# Editing a minibinder against a Bradyrhizobium cupin domain-containing protein

The target is a cupin domain-containing protein from Bradyrhizobium.

Target sequence: MRRFVVGNDGGGRSDVLAVDDISDLPHLGFNVFGRDLWITHETPADLSCSRDPTVGAPIQHEPPDGGTVFRVVRFRPNPEPHSAAEVEAMHRSIQSVHVPSREEIERAKHSSMHKTDTLNYFMIASGQVWMLTEGRDVLLQAGDVVVQNGGMHGWRNDGPDDCVLVGVLVDGKVSA

Starting binder sequence: MSEAEFLGLPDDASEDEQREAALRRAREEGVSPESAEDLFVLFRMFQREEGGDPETSFAALVERLRRRR

A model of the two together, with the target as the first chain:
């Protein structure tokens, strides 16, 4: 898997400015492996492409305030569920703004249930995965696309293969 | 290498013994006491879920959790 970065060179012409091998995905916790592909810190985005914003960035679940994160995630098959202590430790380790309480974890239909104040756009690139909501669960397959307007959701890969998901998390707000 | 072997423990070491060894090692690497508990929970989970080299997994968790606090 490769990441191509396109932008304008010093002469104002479009070009491929970088190509990177991103096949090695760090373990984030549970059965989840992933990395950030790009990060923006404002909207409208700064298109200067002066440096790679992912270099030296700390692991952070949510995008920057007013910004976005482009991310790839791989879900390995997992017989789960995870304990409350594991859920808390994982969320703290990726600096989630919302670390679920013990009560929320115990009530959740699955230990992967979580929420962010983000608008999420993503596509299943390969394999399949159950998308869990507080209502329906849906089996997503390669080529399926999803819009999430925040809200509690989870991921369950019943196997036998890995699932790869690509998406953008857009910093959002919840109106009263 | 097994988790116990990485921690310098016999293969039949109790979970409590493994925990104490991991916490001590994390603190020696500059992880706060509170974050060291999270590190042990995640280390056990990473080994269970991924099964990779415990030295590499532990080092990655130290780096992640040390920067947090």

All structures and changes in binding described here come from computation, not measurement.

Design 1. For binding to the target, glutamate 49 to leucine is predicted to be neutral. In the binder's third helix, Glu49 hydrogen-bonds to target His82, whereas leucine rests against target Phe30. A nonpolar contact seems to make up for the lost polar one. The starting design remains the parent, on which the next edit is made.

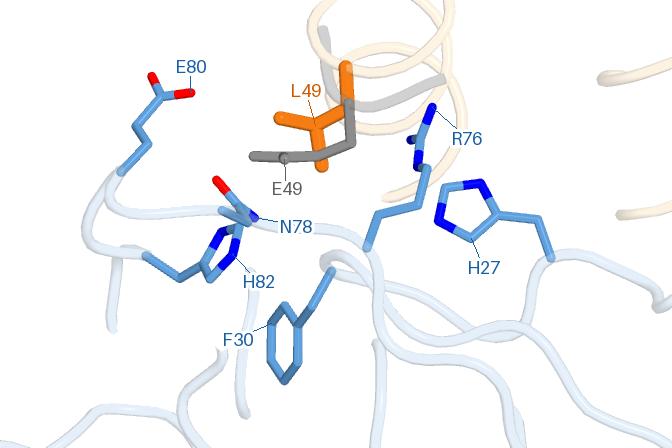
Glutamate 49 to leucine is shown with target Phe30 and His82, with the old side chain gray, the new one orange and target residues blue. In every panel, a dashed line is a polar contact in that particular model; some don't hold up in repeat predictions, and the text doesn't count them.

Design 2. With phenylalanine 46 to glutamine and glutamate 50 to aspartate, the predicted binding verdict is steady. Phe46 lies along target His27, Leu28 and Gly29, while glutamine touches only His27. Asp50 still meets His27 but trades a hydrogen bond to it and contact with target Phe33 for a salt bridge to target Arg76. Losses and gains may cancel, and the parent stays.

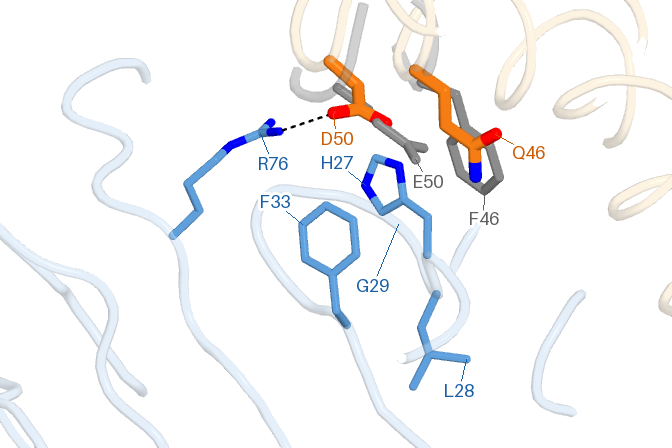
Phenylalanine 46 to glutamine and glutamate 50 to aspartate are shown with target His27, Phe33 and Arg76.

Design 3. Leucine 65 to tyrosine with arginine 68 to methionine is likely, relative to the parent, beneficial for binding. Tyr65, in the fourth helix, keeps leucine's contact with target Ser93. In the following loop, Arg68 has no stable partner, but methionine settles against target Ser93 and Gln95. Binder Arg67 also gains contact with target Pro58. The broader packing plausibly helps, though neither edit can be credited alone. This becomes the parent.

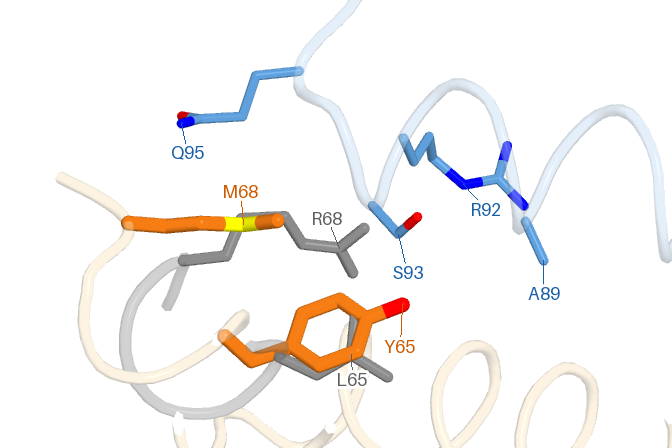
Leucine 65 to tyrosine and arginine 68 to methionine are shown with target Ser93 and Gln95.

Design 4. Against the new parent, phenylalanine 46 to arginine is predicted to leave a poorer binder. Arginine adds hydrogen bonds to target His27, including its backbone, but gives up target Gly29, and binder Arg67 leaves target Pro58. The new bonds may not repay the cost of confining a long, charged side chain here. The edit is dropped.

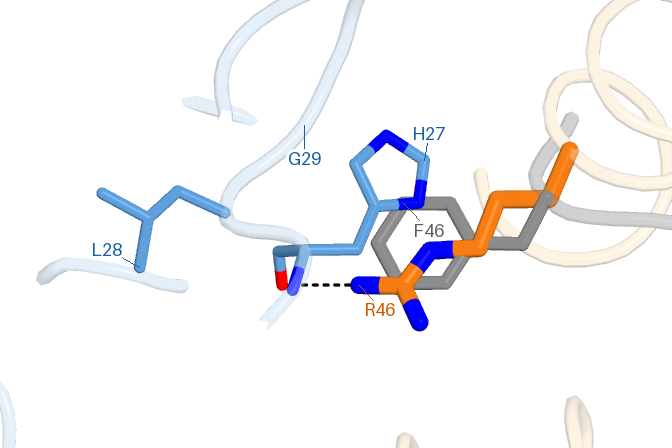
Phenylalanine 46 to arginine is shown with target His27, Leu28 and Gly29.

Design 5. For binding, methionine 45 to lysine is predicted to be strongly detrimental. Met45 nestles among target Gly29, Phe30, His82 and Glu86. Lysine forms a salt bridge with Glu86 and hydrogen bonds to His82 and the target's Pro81 backbone, but loses Gly29 and Phe30. Binder Glu49 also leaves His82 and approaches the like charge of target Glu80. The site appears to need nonpolar packing, and Met45 stays.

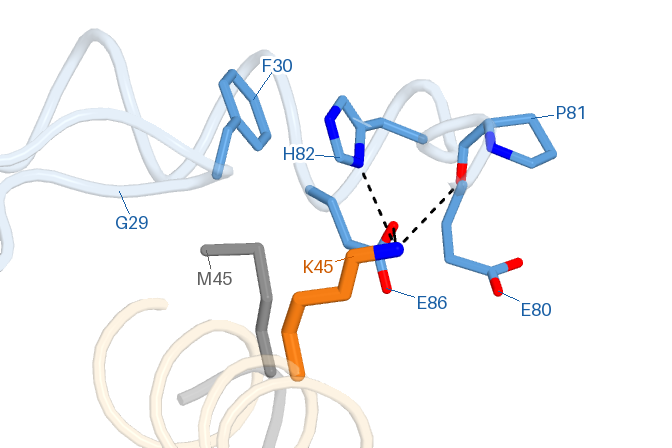
Methionine 45 to lysine is shown with target Gly29, Phe30, His82 and Glu86.

Design 6. With arginine 67 to tryptophan and methionine 68 to asparagine, modelled binding worsens. Trp67 keeps target Pro58 and adds Gly56. Asn68 retains target Gln95 but replaces packing on Ser93 with a hydrogen bond to its backbone. Binder Glu49 again nears target Glu80. Lost methionine packing or charge repulsion could be responsible, and neither edit is kept.

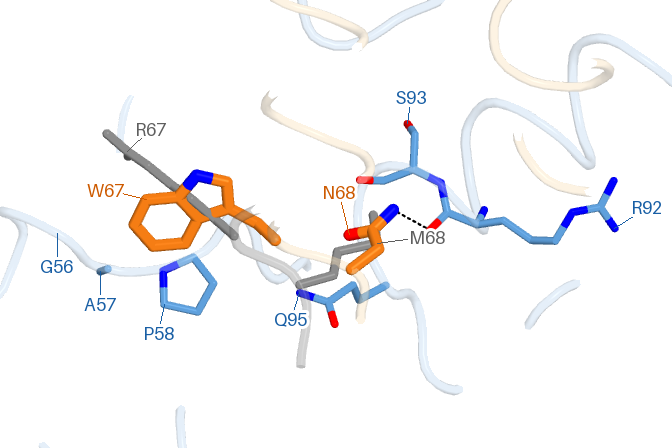
Arginine 67 to tryptophan and methionine 68 to asparagine are shown with target Gly56, Pro58, Ser93 and Gln95.

Design 7. Leucine 42 to valine with phenylalanine 46 to leucine is likely detrimental to binding. Leu46 preserves the parent's contacts, but the shorter Val42 reaches only target Ala89, losing Met90. Binder Met45 also slips off target Gly29 and Glu86. Although binder Asp38 and Glu49 pick up contacts, the central packing seems looser, and the parent is retained.

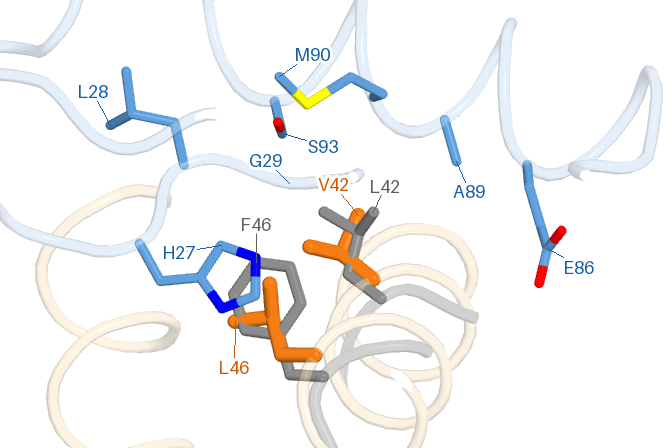
Leucine 42 to valine and phenylalanine 46 to leucine are shown with target His27, Gly29, Ala89 and Met90.

Design 8. Glutamate 49 to asparagine with glutamate 50 to methionine is predicted to leave binding about unchanged. Asn49 keeps the hydrogen bond to target His82. Met50 loses its predecessor's hydrogen bond to target His27 but spreads across His27, Asn31, Phe33 and Arg76. Both negative charges appear dispensable, yet the wider contact brings no clear gain, so the parent stays.

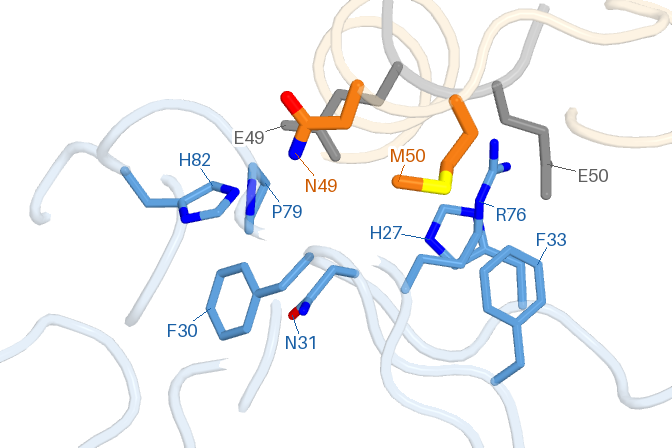
Glutamate 49 to asparagine and glutamate 50 to methionine are shown with target His27, Phe33, Arg76 and His82.

Design 9. For binding, aspartate 38 to tyrosine with methionine 68 to tyrosine is computed to be highly detrimental. Asp38, in the third helix, forms a salt bridge with target Arg92. Tyrosine hydrogen-bonds to target Glu88 and Arg92 but cannot supply the charge. Tyr68 keeps target Gln95 and loses Ser93. Either loss could matter, and both edits are discarded.

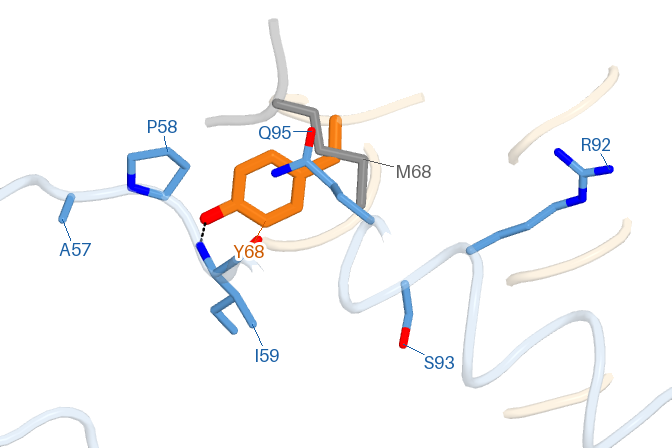
Methionine 68 to tyrosine is shown with target Ser93 and Gln95.

Design 10. With arginine 48 to threonine and arginine 67 to asparagine, the predicted binding verdict is worse. Short, uncharged Thr48 cannot replace the salt bridge to target Glu86, and Asn67 only grazes target Pro58. Binder Arg69 moves onto Pro58 and Glu49 onto target Phe30, apparently without making up the difference. Both arginines stay.

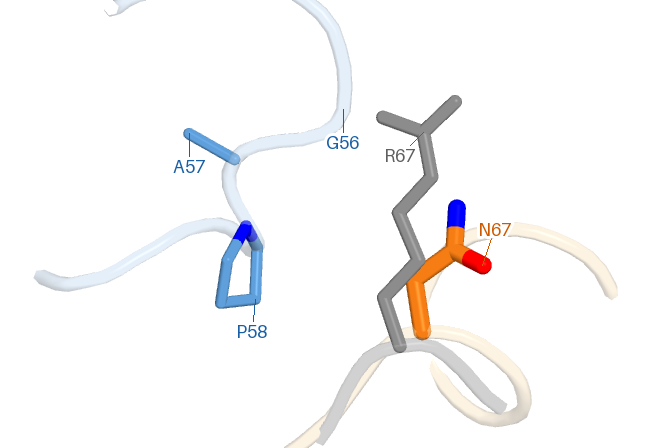
Arginine 67 to asparagine is shown with target Gly56, Ala57 and Pro58.

Design 11. Arginine 64 to tyrosine is likely very detrimental to binding. From the fourth helix, Arg64 hydrogen-bonds to the backbone of target His27 and Leu28 and to Ser93, while lying against Leu28, Ile59 and Ser93. Tyrosine keeps only Ile59 and Ser93, and binder Arg67 loses target Pro58. Arginine's several hydrogen-bond donors probably tie the target's loop and helix together in a way one hydroxyl cannot. Arg64 stays.

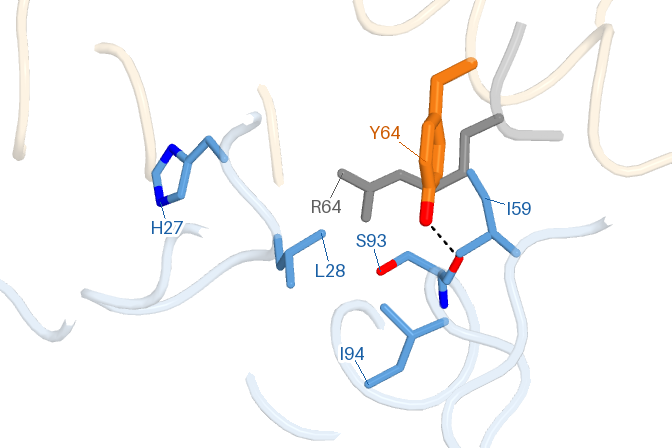
Arginine 64 to tyrosine is shown with target His27, Leu28, Ile59 and Ser93.

Design 12. Against the parent, valine 41 to tyrosine is predicted to leave a far poorer binder. Val41 sits against Glu86 and Ala89 on the target's helix. The variant cannot be placed reliably on the target, so its contacts are unknown. A large ring may simply not fit between the helices, and valine is retained.

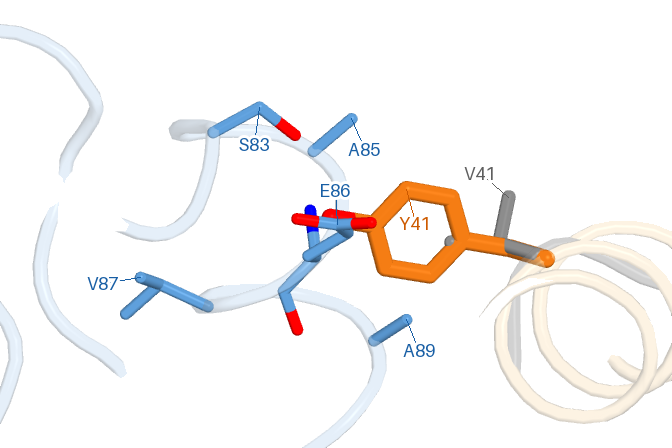
Valine 41 to tyrosine, laid onto the parent's pose, is shown with target Glu86 and Ala89.

Design 13. For binding, glutamate 50 to asparagine is expected to be neutral. Asparagine gives up target His27, instead touching target Phe33 and hydrogen-bonding to Arg76. Position 50 seems able to swap partners at little cost. The parent is unchanged.

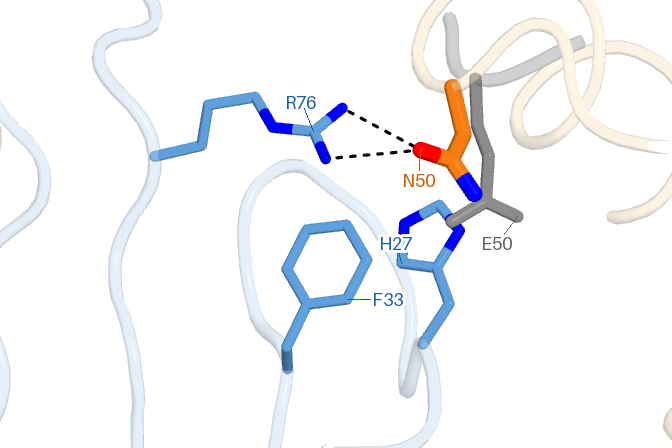
Glutamate 50 to asparagine is shown with target His27, Phe33 and Arg76.

Design 14. With valine 41 to asparagine and leucine 42 to tyrosine, predicted binding worsens sharply. The parent's two nonpolar side chains cover target Glu86, Ala89 and Met90, but the variant's position on the target is uncertain. Added polarity, added bulk or both may disrupt this close fit. Neither edit is carried forward.

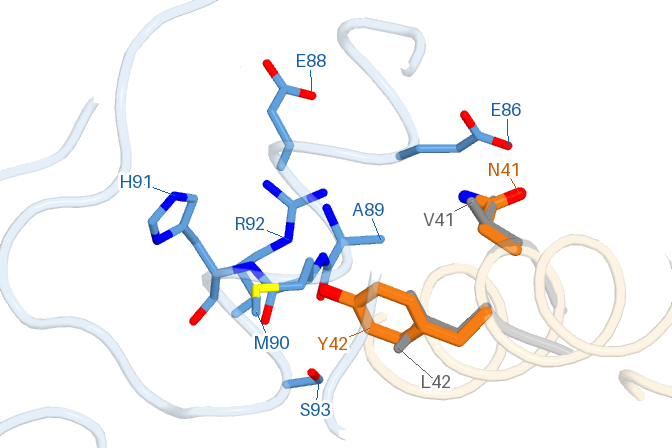
Valine 41 to asparagine and leucine 42 to tyrosine, laid onto the parent's pose, are shown with target Glu86, Ala89 and Met90.

Design 15. Phenylalanine 46 to asparagine is likely beneficial for binding. Asparagine keeps target His27 and loses Gly29, while binder Arg67 gains a hydrogen bond to the backbone of target Ala57. The local contacts do not explain the gain. Since arginine fares poorly here, any advantage may lie in being small and uncharged rather than merely polar. This becomes the parent.

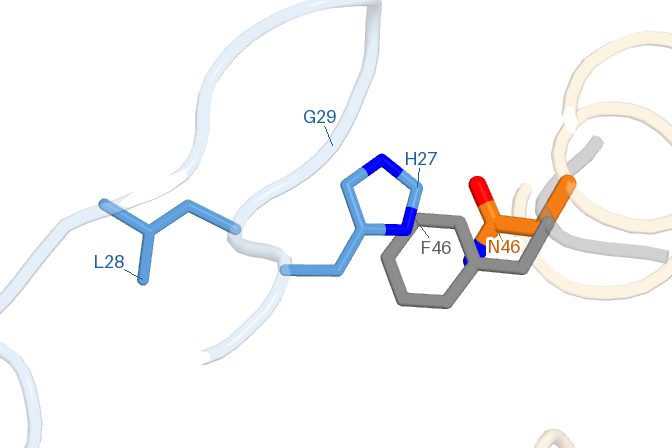
Phenylalanine 46 to asparagine is shown with target His27, Leu28 and Gly29.

Design 16. Against this parent, glutamate 49 to aspartate with glutamate 50 to isoleucine is predicted to give a better binder. Asp49 keeps the hydrogen bond to target His82, though it no longer packs there. Ile50 gives up the salt bridge that Glu50 makes with target Arg76 in this parent, but stays against His27 and Phe33. A branched nonpolar group may suit those rings, although the two edits' contributions cannot be separated. Both are kept.

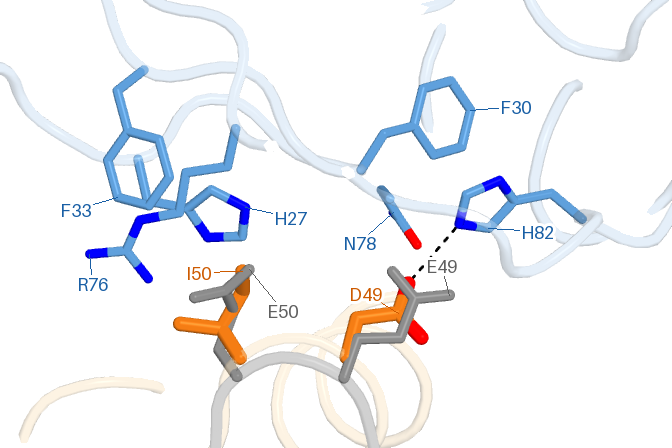
Glutamate 49 to aspartate and glutamate 50 to isoleucine are shown with target His27, Phe33, Arg76 and His82.

Design 16 is the best overall, with a confidently modelled interface and predicted binding far better than the start. It carries Asn46, Asp49, Ile50, Tyr65 and Met68.

Final binder sequence: MSEAEFLGLPDDASEDEQREAALRRAREEGVSPESAEDLFVLFRMNQRDIGGDPETSFAALVERYRRMR

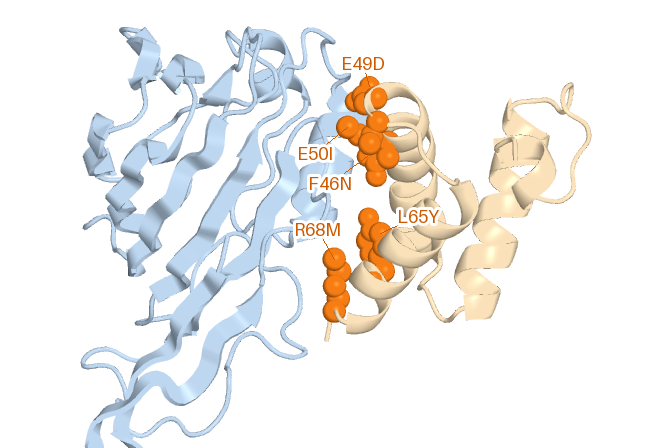
The final complex is shown with the target pale blue, the binder pale orange and side chains that differ from the start as orange spheres.

The predictions favor a nonpolar center on the binder's third helix: compact Val41 against target Glu86 and Ala89, Leu42 reaching target Met90, and Met45 against target Gly29 and Phe30. They also favor Arg64 bonding to the target's His27 and Leu28 backbone. On evidence from paired edits, they support keeping Asp38 and Arg48 opposite target Arg92 and Glu86, with Tyr65, Arg67 and Met68 covering the target's Ser93, Pro58 and Gln95. Small, uncharged asparagine is preferred at binder position 46. Positions 49 and 50 are tolerant, with aspartate and isoleucine the favored pair. The changes to avoid are bulk at 41, positive charge at 45 or 46, and tyrosine at 64. Extra hydrogen bonds offer no assured gain in predicted binding when they come at the cost of existing packing or charge pairs.